The target was a putative Se/S carrier protein-like domain-containing protein from Clostridia, possibly just one domain of it: MTILAVFRSRAQCMDYAGRLYKYGVAAQTVSAPKEAHIGCGLCVRFDSAAFVRAQAVLRLGRYSAFKGFYKMEYRNGRPVVAPYSAVYGG

The starting binder was a nanobody: QVQLVESGGGLVQAGGSLRLSCAASGNISGIPVMGWYRQTPGSQRELVATILDFRGSSAGNTNYVDSVKGRFTISGDNAKNTVYLQMSSLKPEDTAVYYCNLMVLAKRPREAYNYWGQGTQVTVSS

A model of the two together, with the target as the first chain:
């Protein structure tokens, strides 16, 4: 499952991606999908297996422009995006 | 120096339950990510569950591999520096050596560190 970390600041998005890389999270900066109505800008994309480490990295910096984590799926070749948080207890 | 001590493994029938414990000793100066991994002979270690810190779990602080969601629960006890894995509805495919892992993130990545426990065997019979 693909996770997006969304920021209102390109500089913060790129800084976050760089820190994720330094902590061994395979992550990419990508344009936000139009179907998600997140607006123009960069997101950081990574696999859900890295979600807890990605949250730890978020705490290392001060990311005032961070908007949230989102999950992305493809249905009929089109992206579907929704807010994401880990389910408590499984 | 940090040491990890695992306990709670053993033999259990399918449908049964076990609780694994991982106690961390020593000073932790950073952001801890604790987790449980498992490994069968001839395979790489597989992530099972992770938790952001030693506190009790919350929706944003835990993650699970899909095969254990709804059956396993990771939690922490701040006072004891201990993380637990409550395993329920156990299946024969859950048979593996379970390893506790502690990764501590720091502002300077070279100050980060990664520790593994010795492993504890879990065997689920049909």
């Amino acid at each position: 499952m693909t996770i997006l970390a969304v920021f209102r600041s390109r500089a913060q998005c790129m800084d976050y991606a760089g820190r994720l890389y330094k902590y061994g999270v395979a992550a990419q900066t990508v344009s936000a999908p139009k179907e998600a109505h997140i607006g123009c800008g960069l997101c950081v994309r990574f696999d859900s297996a890295a979600f807890v480490r990605a949250q730890a990295v978020l705490r290392l910096g001060r990311y005032s422009a961070f908007k949230g984590f989102y999950k992305m799926e493809y249905r009929n070749g089109r992206p579907v995006v929704a807010p994401y948080s880990a389910v408590y207890g499984g | 120096q940090v040491q990890l001590v695992e306990s709670g493994g053993g033999l259990v029938q399918a449908g049964g339950s076990l609780r694994l414990s991982c106690a961390a000793s020593g000073n932790i100066s950073g952001i801890p990510v604790m987790g449980w991994y498992r490994q069968t002979p001839g395979s790489q270690r597989e992530l099972v569950a992770t938790i952001l810190d030693f506190r009790g779990s919350s929706a944003g602080n835990t993650n699970y591999v899909d095969s254990v969601k709804g059956r396993f629960t990771i939690s922490g006890d701040n006072a004891k520096n201990t993380v637990y894995l409550q395993m329920s509805s156990l299946k024969p495919e859950d048979t593996a050596v379970y390893y506790c892992n502690l990764m501590v993130l720091a502002k300077r990545p070279r100050e980060a560190y990664n520790y593994w426990g010795q492993g504890t065997q879990v065997t689920v019979s049909s």

Residues are numbered sequentially along each chain, not by an antibody scheme. No binder here was made or tested, and every structure and outcome is a computed prediction.

The site was mostly helical, with target K22 and Y23 in one stretch and target S48 through L60 in another. It offered nonpolar surface at V52, A56, V57 and L60, alongside the positive charges of R53 and R59.

From the binder's CDR1, I31 lay against target A56, R59 and L60, and V33 against target V52. In CDR2, T50 also met target V52, L52 covered target A56 and R59, and D53 formed a salt bridge with target R59. Binder framework residues G60 and N63 hydrogen-bonded to target Q55 and S48, respectively. In CDR3, M103 rested on target R53, while L105, A106 and A112 gathered around target Y23. Each step altered the binder and was compared with the working design, the best one so far.

The first step was A112→G in CDR3, and the complex was predicted to form less readily. The alanine had rested against target Y23; with glycine, the binder could not be placed reliably. Glycine removes a methyl group and loosens the backbone, and either could have mattered. The starting sequence remained the working design.

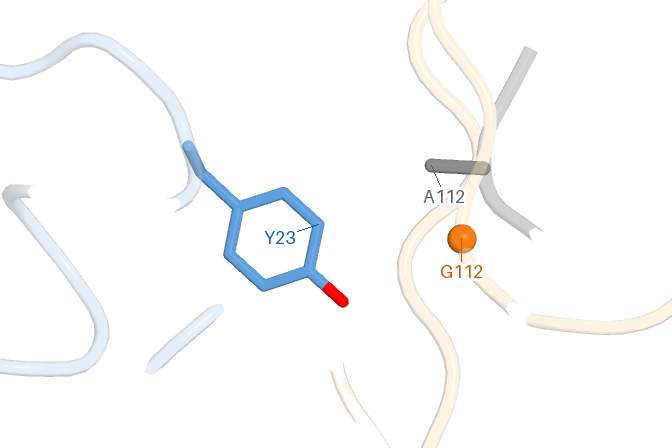
A112→G beside target Y23, with the old side chain in gray, the new one in orange and target residues in blue. The close-ups each come from a single predicted structure, whose polar contacts are dashed; the text counts only contacts that most of the models share.

L52→P in CDR2 and K107→L in CDR3 were evaluated together, and the computed call was unfavorable. Binder L52 had covered target A56 and R59, whereas K107 only grazed target L60. No dependable pose emerged. Proline restricts the backbone, making it a plausible culprit, but the two effects could not be separated. Neither swap was kept.

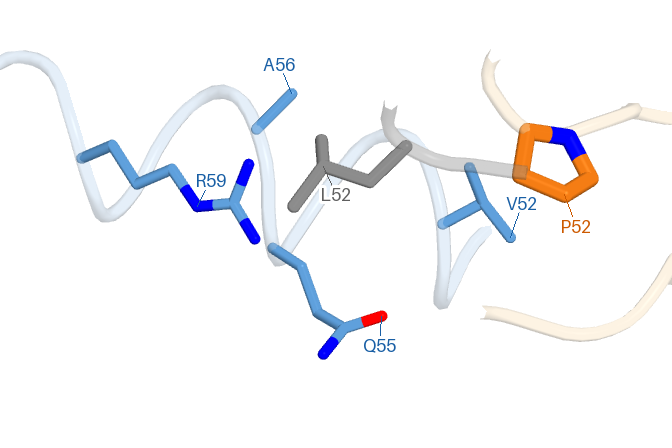
L52→P with target V52, Q55, A56 and R59.

With L105→F in CDR3, the prediction was steady binding. Leucine had touched target Y23, A56, V57 and L60, and phenylalanine kept these while also reaching target R53. This largely nonpolar patch apparently accepted a ring without rewarding it, so leucine stayed.

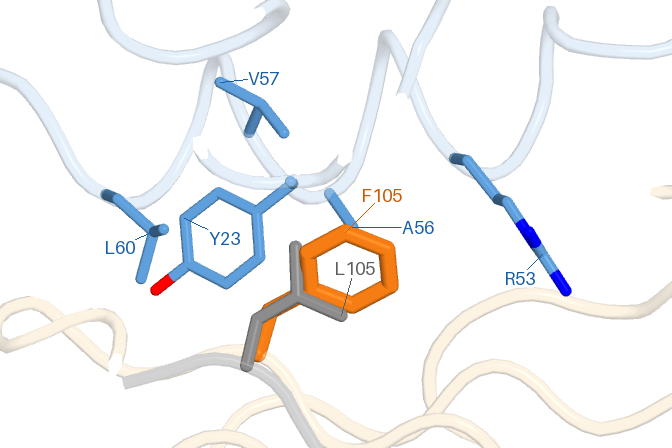
L105→F among target Y23, R53, A56, V57 and L60.

When the binder underwent M103→D in CDR3, the complex was expected to form less readily. Methionine had lain against target R53, so an acid might have seemed a natural partner, yet the model found no convincing pose. Arginine also offers a hydrocarbon stem and a flat face for packing, which short, charged aspartate probably could not use. The swap was dropped.

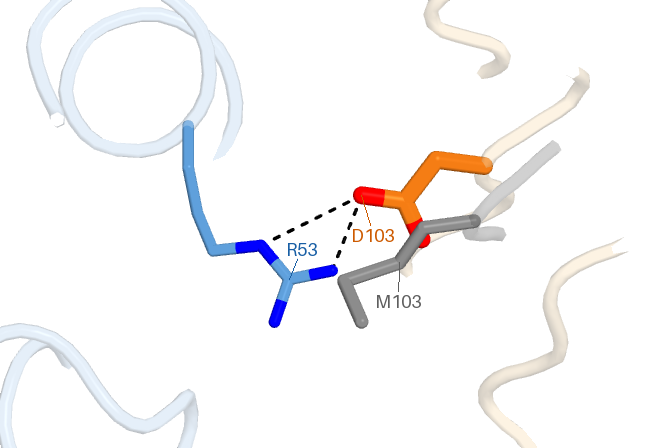
M103→D near target R53.

For M103→W with R110→K, both in CDR3, the predicted effect was favorable. Tryptophan kept methionine's contact with target R53 and extended to target V25. Binder R110 had lacked a steady partner, and the lysine merely brushed target K22 and Y23. Target R53 also gained packing from binder V33 and hydrogen bonds from binder N101 and N114. A broad ring suits an arginine neighbor, though this step alone could not divide the credit. Both swaps entered the working design.

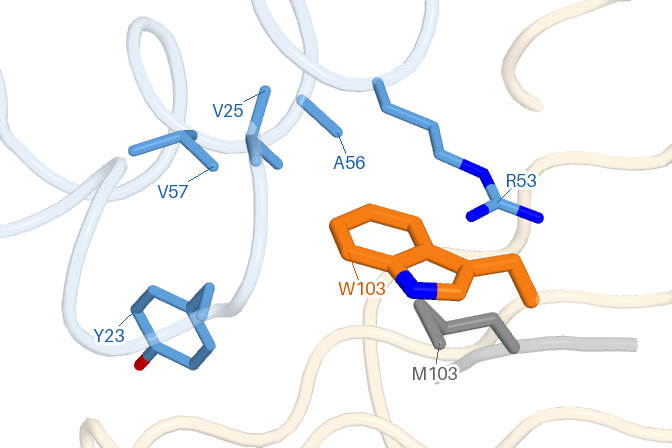
M103→W with target Y23, V25, R53, A56 and V57.

Introducing D53→G in CDR2 gave looser predicted binding. The salt bridge to target R59 vanished, and glycine found no lasting partner. Binder I31, L52 and N101 lost contact with target A56, R59 and R53, respectively, despite some new CDR3 packing on target Y23 and R53. The aspartate may have steadied its loop as well as pairing charges, and it was retained.

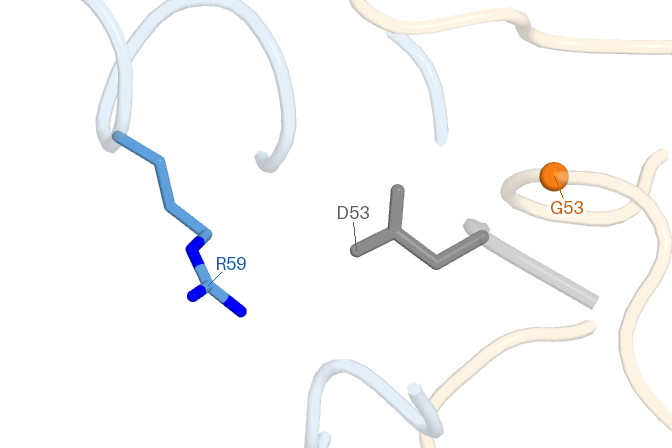
D53→G beside target R59.

After L105→V, the complex was predicted to form more readily. Valine held on to target Y23, A56 and L60 but gave up leucine's reach to V57. Binder W103 now met target Y23, while binder N114 lost its hydrogen bond to target R53. The shorter side chain may have let the neighboring tryptophan settle in. Valine was carried forward.

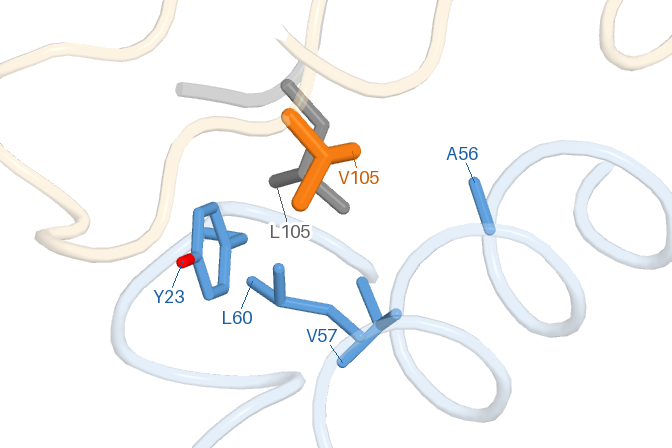
L105→V among target Y23, A56, V57 and L60.

L52→Y was evaluated next, and the computed call was strongly unfavorable. Tyrosine lay against target V52 and Q55, abandoning leucine's contacts with A56 and R59. Binder V105 also left target A56, and binder K110 came near the like charge of target R19. The long, hydroxyl-tipped ring seemed a poor fit for leucine's space, and it was rejected.

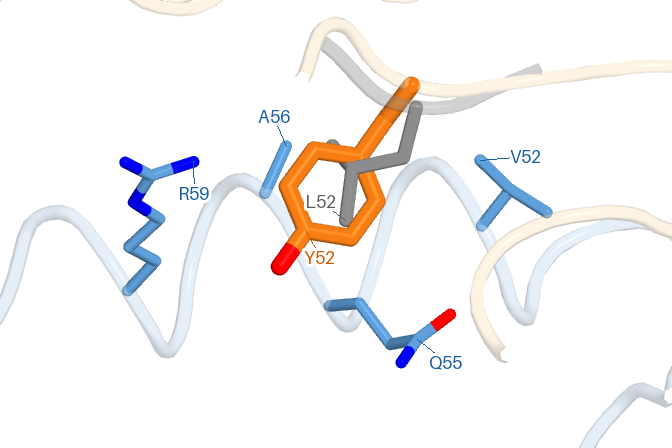
L52→Y with target V52, Q55, A56 and R59.

With N114→Q in CDR3, predicted binding held about steady. Asparagine had only skimmed target R53, and the longer glutamine hydrogen-bonded to it, while binder V105 lost target A56. An added hydrogen bond can be worth little when it displaces bonds to water. The working design kept asparagine.

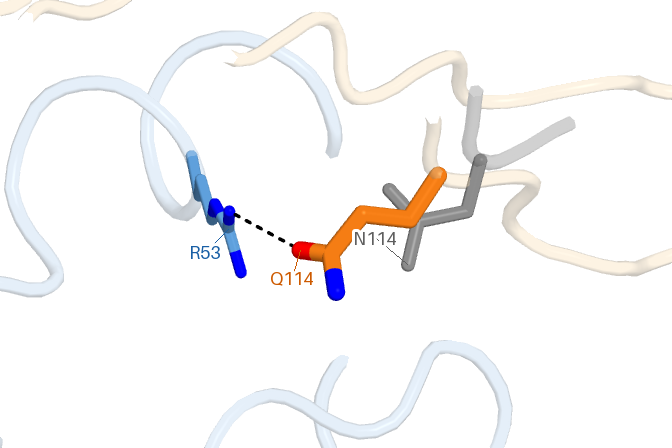
N114→Q beside target R53.

When I51→P was made in CDR2, the complex was expected to form much less readily. Isoleucine had hardly touched target V52, and proline hardly touched target Q55, but the whole pose shifted. Binder V33 moved from target R53 onto Q55 and A56, binder I31 left target A56, and binder L47 left target A49, whose backbone now bonded to binder Y37. Position 51 probably supported the binder's own shape, which proline disturbed. Isoleucine stayed.

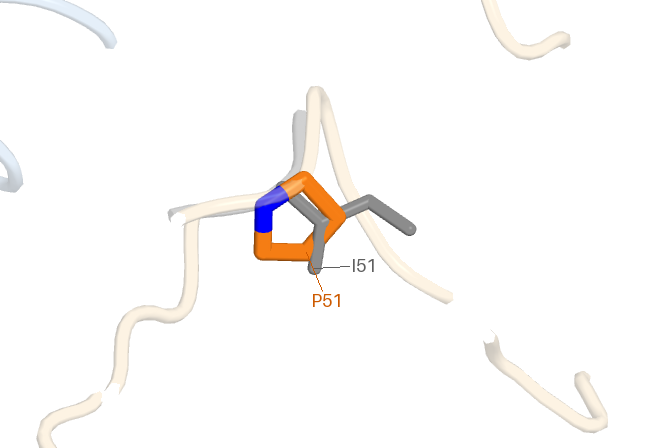
I51→P, with the old binder laid onto the new pose and no target residue close enough to be drawn.

For I31→L in CDR1, the computed verdict was neutral. Leucine preserved the contacts with target A56 and R59 but missed L60. Binder V105 lost target A56, and binder D53 lost its salt bridge to target R59. That such losses went unpunished suggested that the cost of D53→G had involved more than the bridge. The swap was not adopted.

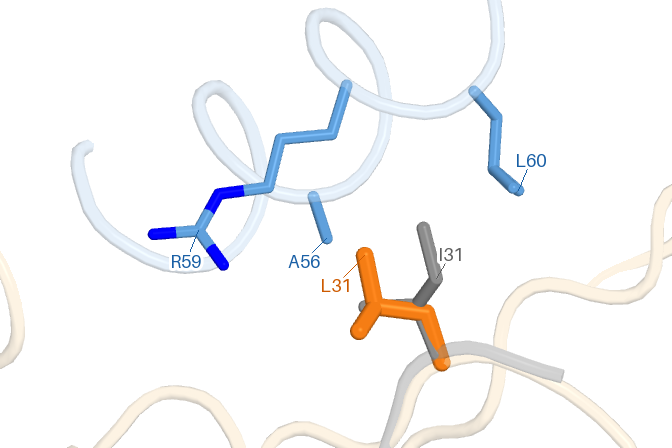
I31→L with target A56, R59 and L60.

Introducing V105→Y led to much looser predicted binding. Tyrosine kept target Y23 and A56, traded L60 for V57 and hydrogen-bonded to target R53. Meanwhile, binder V33 and N101 lost target R53, and binder W103 lost target Y23. Phenylalanine had been tolerated here before W103 arrived, so the trouble may have been the hydroxyl, crowding beside the tryptophan, or both. Valine remained.

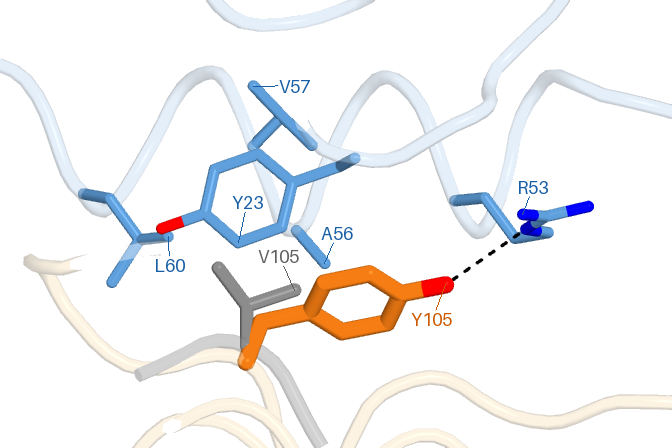
V105→Y among target Y23, R53, A56, V57 and L60.

With W103→I, the complex was predicted to form far less readily. Tryptophan had spanned target Y23, V25 and R53, whereas isoleucine reached only R53, and binder N101 lost its hydrogen bond to that arginine. This single swap showed the tryptophan's value in the working design, where it stayed: being nonpolar was apparently insufficient without the ring's breadth.

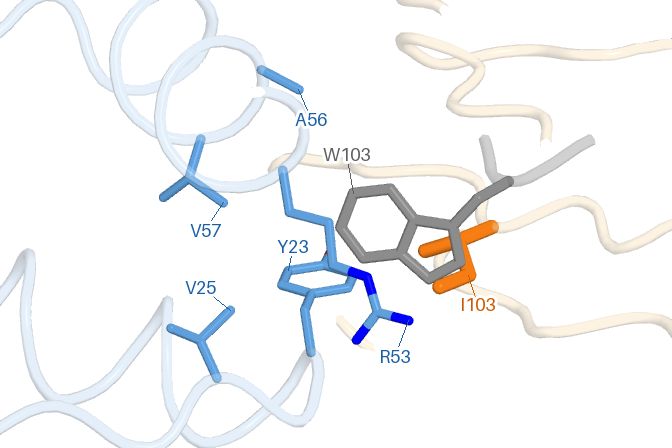
W103→I with target Y23, V25, R53, A56 and V57.

I31→L was then evaluated alongside I51→W, and the predicted effect was unfavorable. Binder L31 again missed target L60, and W51, like isoleucine, only grazed target V52. Binder L52 and N61 gained target Q55 and R59, respectively, while binder V33 lost target R53 and V105 lost target A56. Since I31→L alone had been neutral, suspicion fell on the bulky tryptophan or on the combination. Both were discarded.

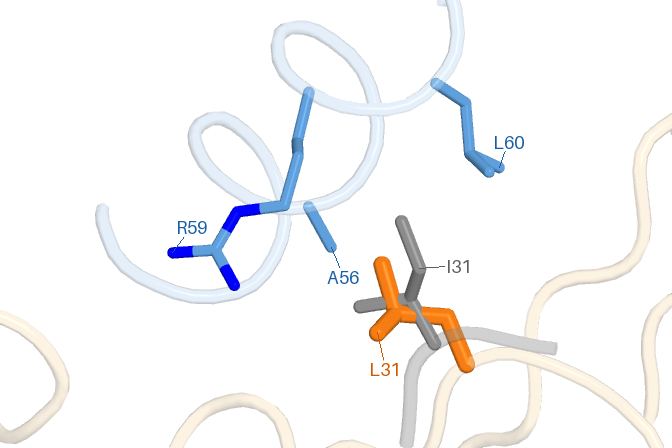
I31→L, from the paired swap, beside target A56, R59 and L60.

When A106→V was introduced in CDR3, the model pointed to looser binding. The backbone hydrogen bond to target Y23 survived, but the surroundings rearranged. Binder W103 traded target V25 for G24, binder N101 lost target R53, and binder A112 left target Y23, although binder V105 gained target V57. A branched side chain may have nudged the loop out of position, and alanine was kept.

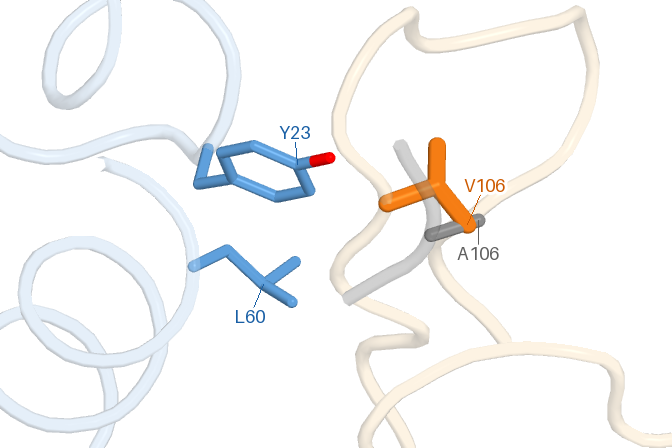
A106→V near target Y23 and L60.

After L52→F, the complex was expected to form less readily. Phenylalanine retained target A56 and R59 and added V52 and Q55, and binder N114 regained its bond to target R53. As with tyrosine, however, binder V105 left target A56 and binder K110 approached target R19. The milder penalty suggested that a ring was awkward here and its hydroxyl made matters worse. Leucine stayed.

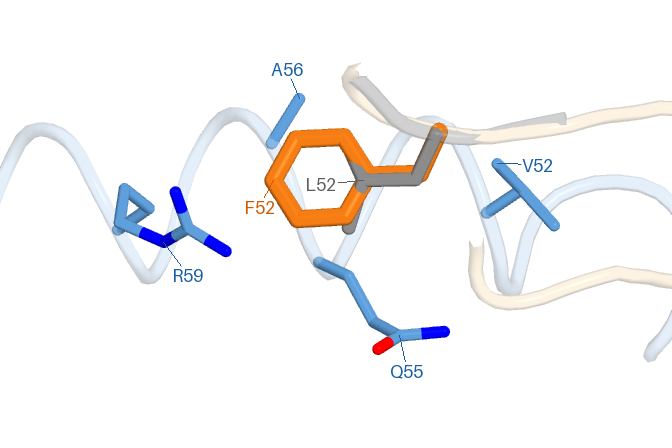
L52→F with target V52, Q55, A56 and R59.

For L52→D, the computed call was strongly unfavorable. Where leucine had covered target A56 and R59, aspartate yielded no trustworthy pose. Despite the nearby arginine, burying a charge against the helix's nonpolar surface was probably too costly. The working design was unchanged.

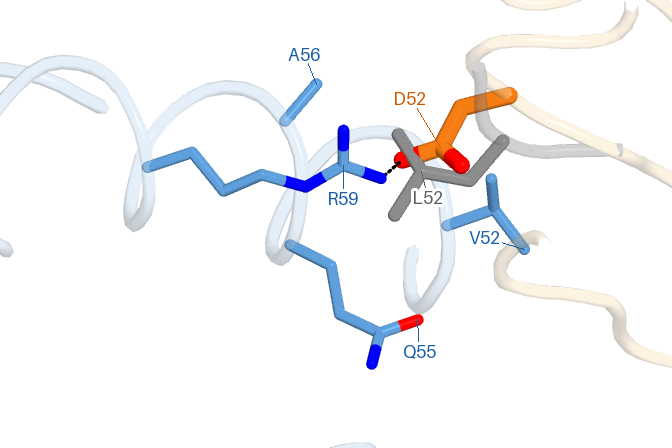
L52→D near target V52, Q55, A56 and R59.

With P109→A in CDR3, the prediction was tighter binding. Proline had rested on target K22 and Y23, whereas alanine made a backbone hydrogen bond to target K22. Replacing proline restores a backbone NH and frees the chain to adjust, either of which could have allowed that bond. Alanine joined the working design.

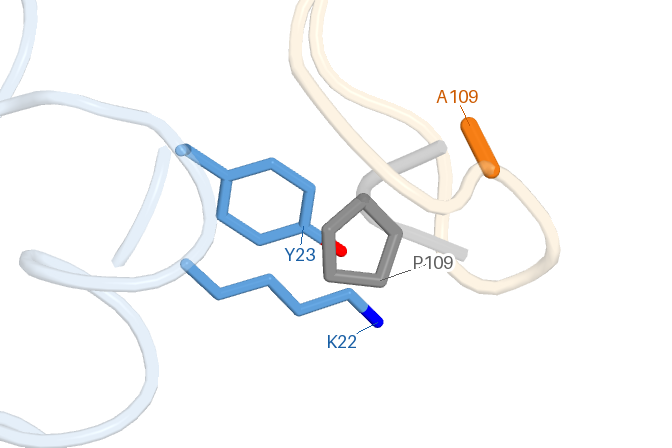
P109→A beside target K22 and Y23.

When the binder underwent W103→D, the complex was predicted to form much less readily. Tryptophan had covered target Y23, V25 and R53, and without it no reliable pose was found. As with M103→D, an opposite charge seemed no substitute for packing against the arginine. Tryptophan was retained.

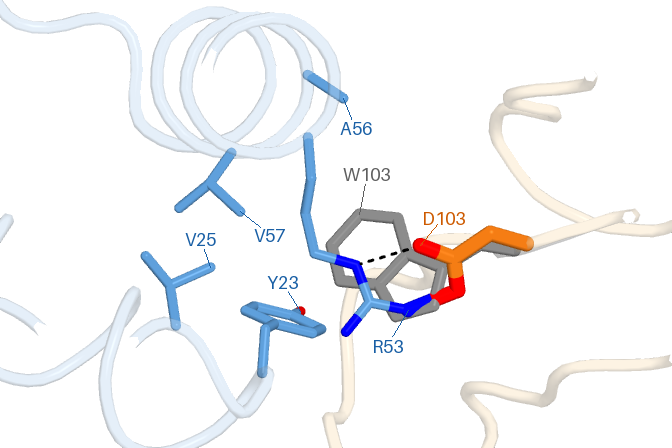
W103→D with target Y23, V25, R53, A56 and V57.

The best design overall carried M103→W, L105→V, P109→A and R110→K. It was predicted to bind far better than the starting nanobody, with a confidently modelled interface.

Its sequence was: QVQLVESGGGLVQAGGSLRLSCAASGNISGIPVMGWYRQTPGSQRELVATILDFRGSSAGNTNYVDSVKGRFTISGDNAKNTVYLQMSSLKPEDTAVYYCNLWVVAKRAKEAYNYWGQGTQVTVSS

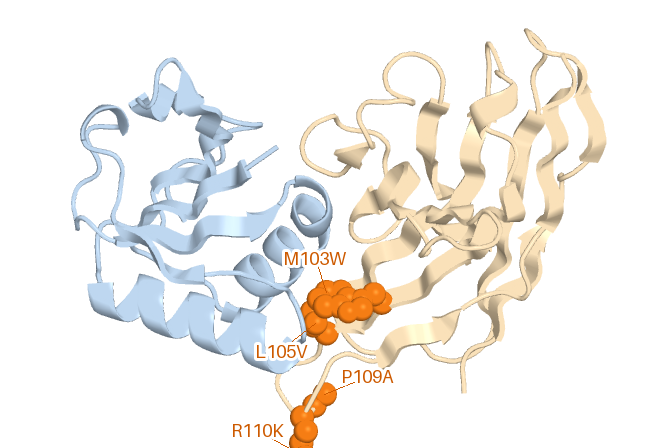
The whole final complex, with the target in pale blue, the binder in pale orange and the side chains that differ from the start as orange spheres.

Taken together, the predictions favored a broad aromatic side chain at binder position 103, spanning target Y23, V25 and R53, next to a compact valine at 105 that met target Y23, A56 and L60. Around target K22 and Y23 they favored alanines: binder A106 and A109 made backbone hydrogen bonds, and A112 supplied a methyl group for packing. Target R53 was further held by packing from binder V33 and hydrogen bonds from binder Y37 and N101.

Along the target helix bearing V52, A56 and R59, the predictions favored medium-sized aliphatic side chains, namely leucine at binder 52 and isoleucine or leucine at binder 31, together with aspartate at binder 53 facing target R59. Isoleucine was preferred at binder 51, probably as structural support. The swaps to avoid were acids at binder 52 or 103, even with target arginines close by, along with rings at 52, proline at 51, isoleucine at 103, tyrosine at 105, valine at 106 and glycine at 53 or 112. In these models, the target rewarded side chains that fitted alongside their neighbors more than those that simply touched more of it.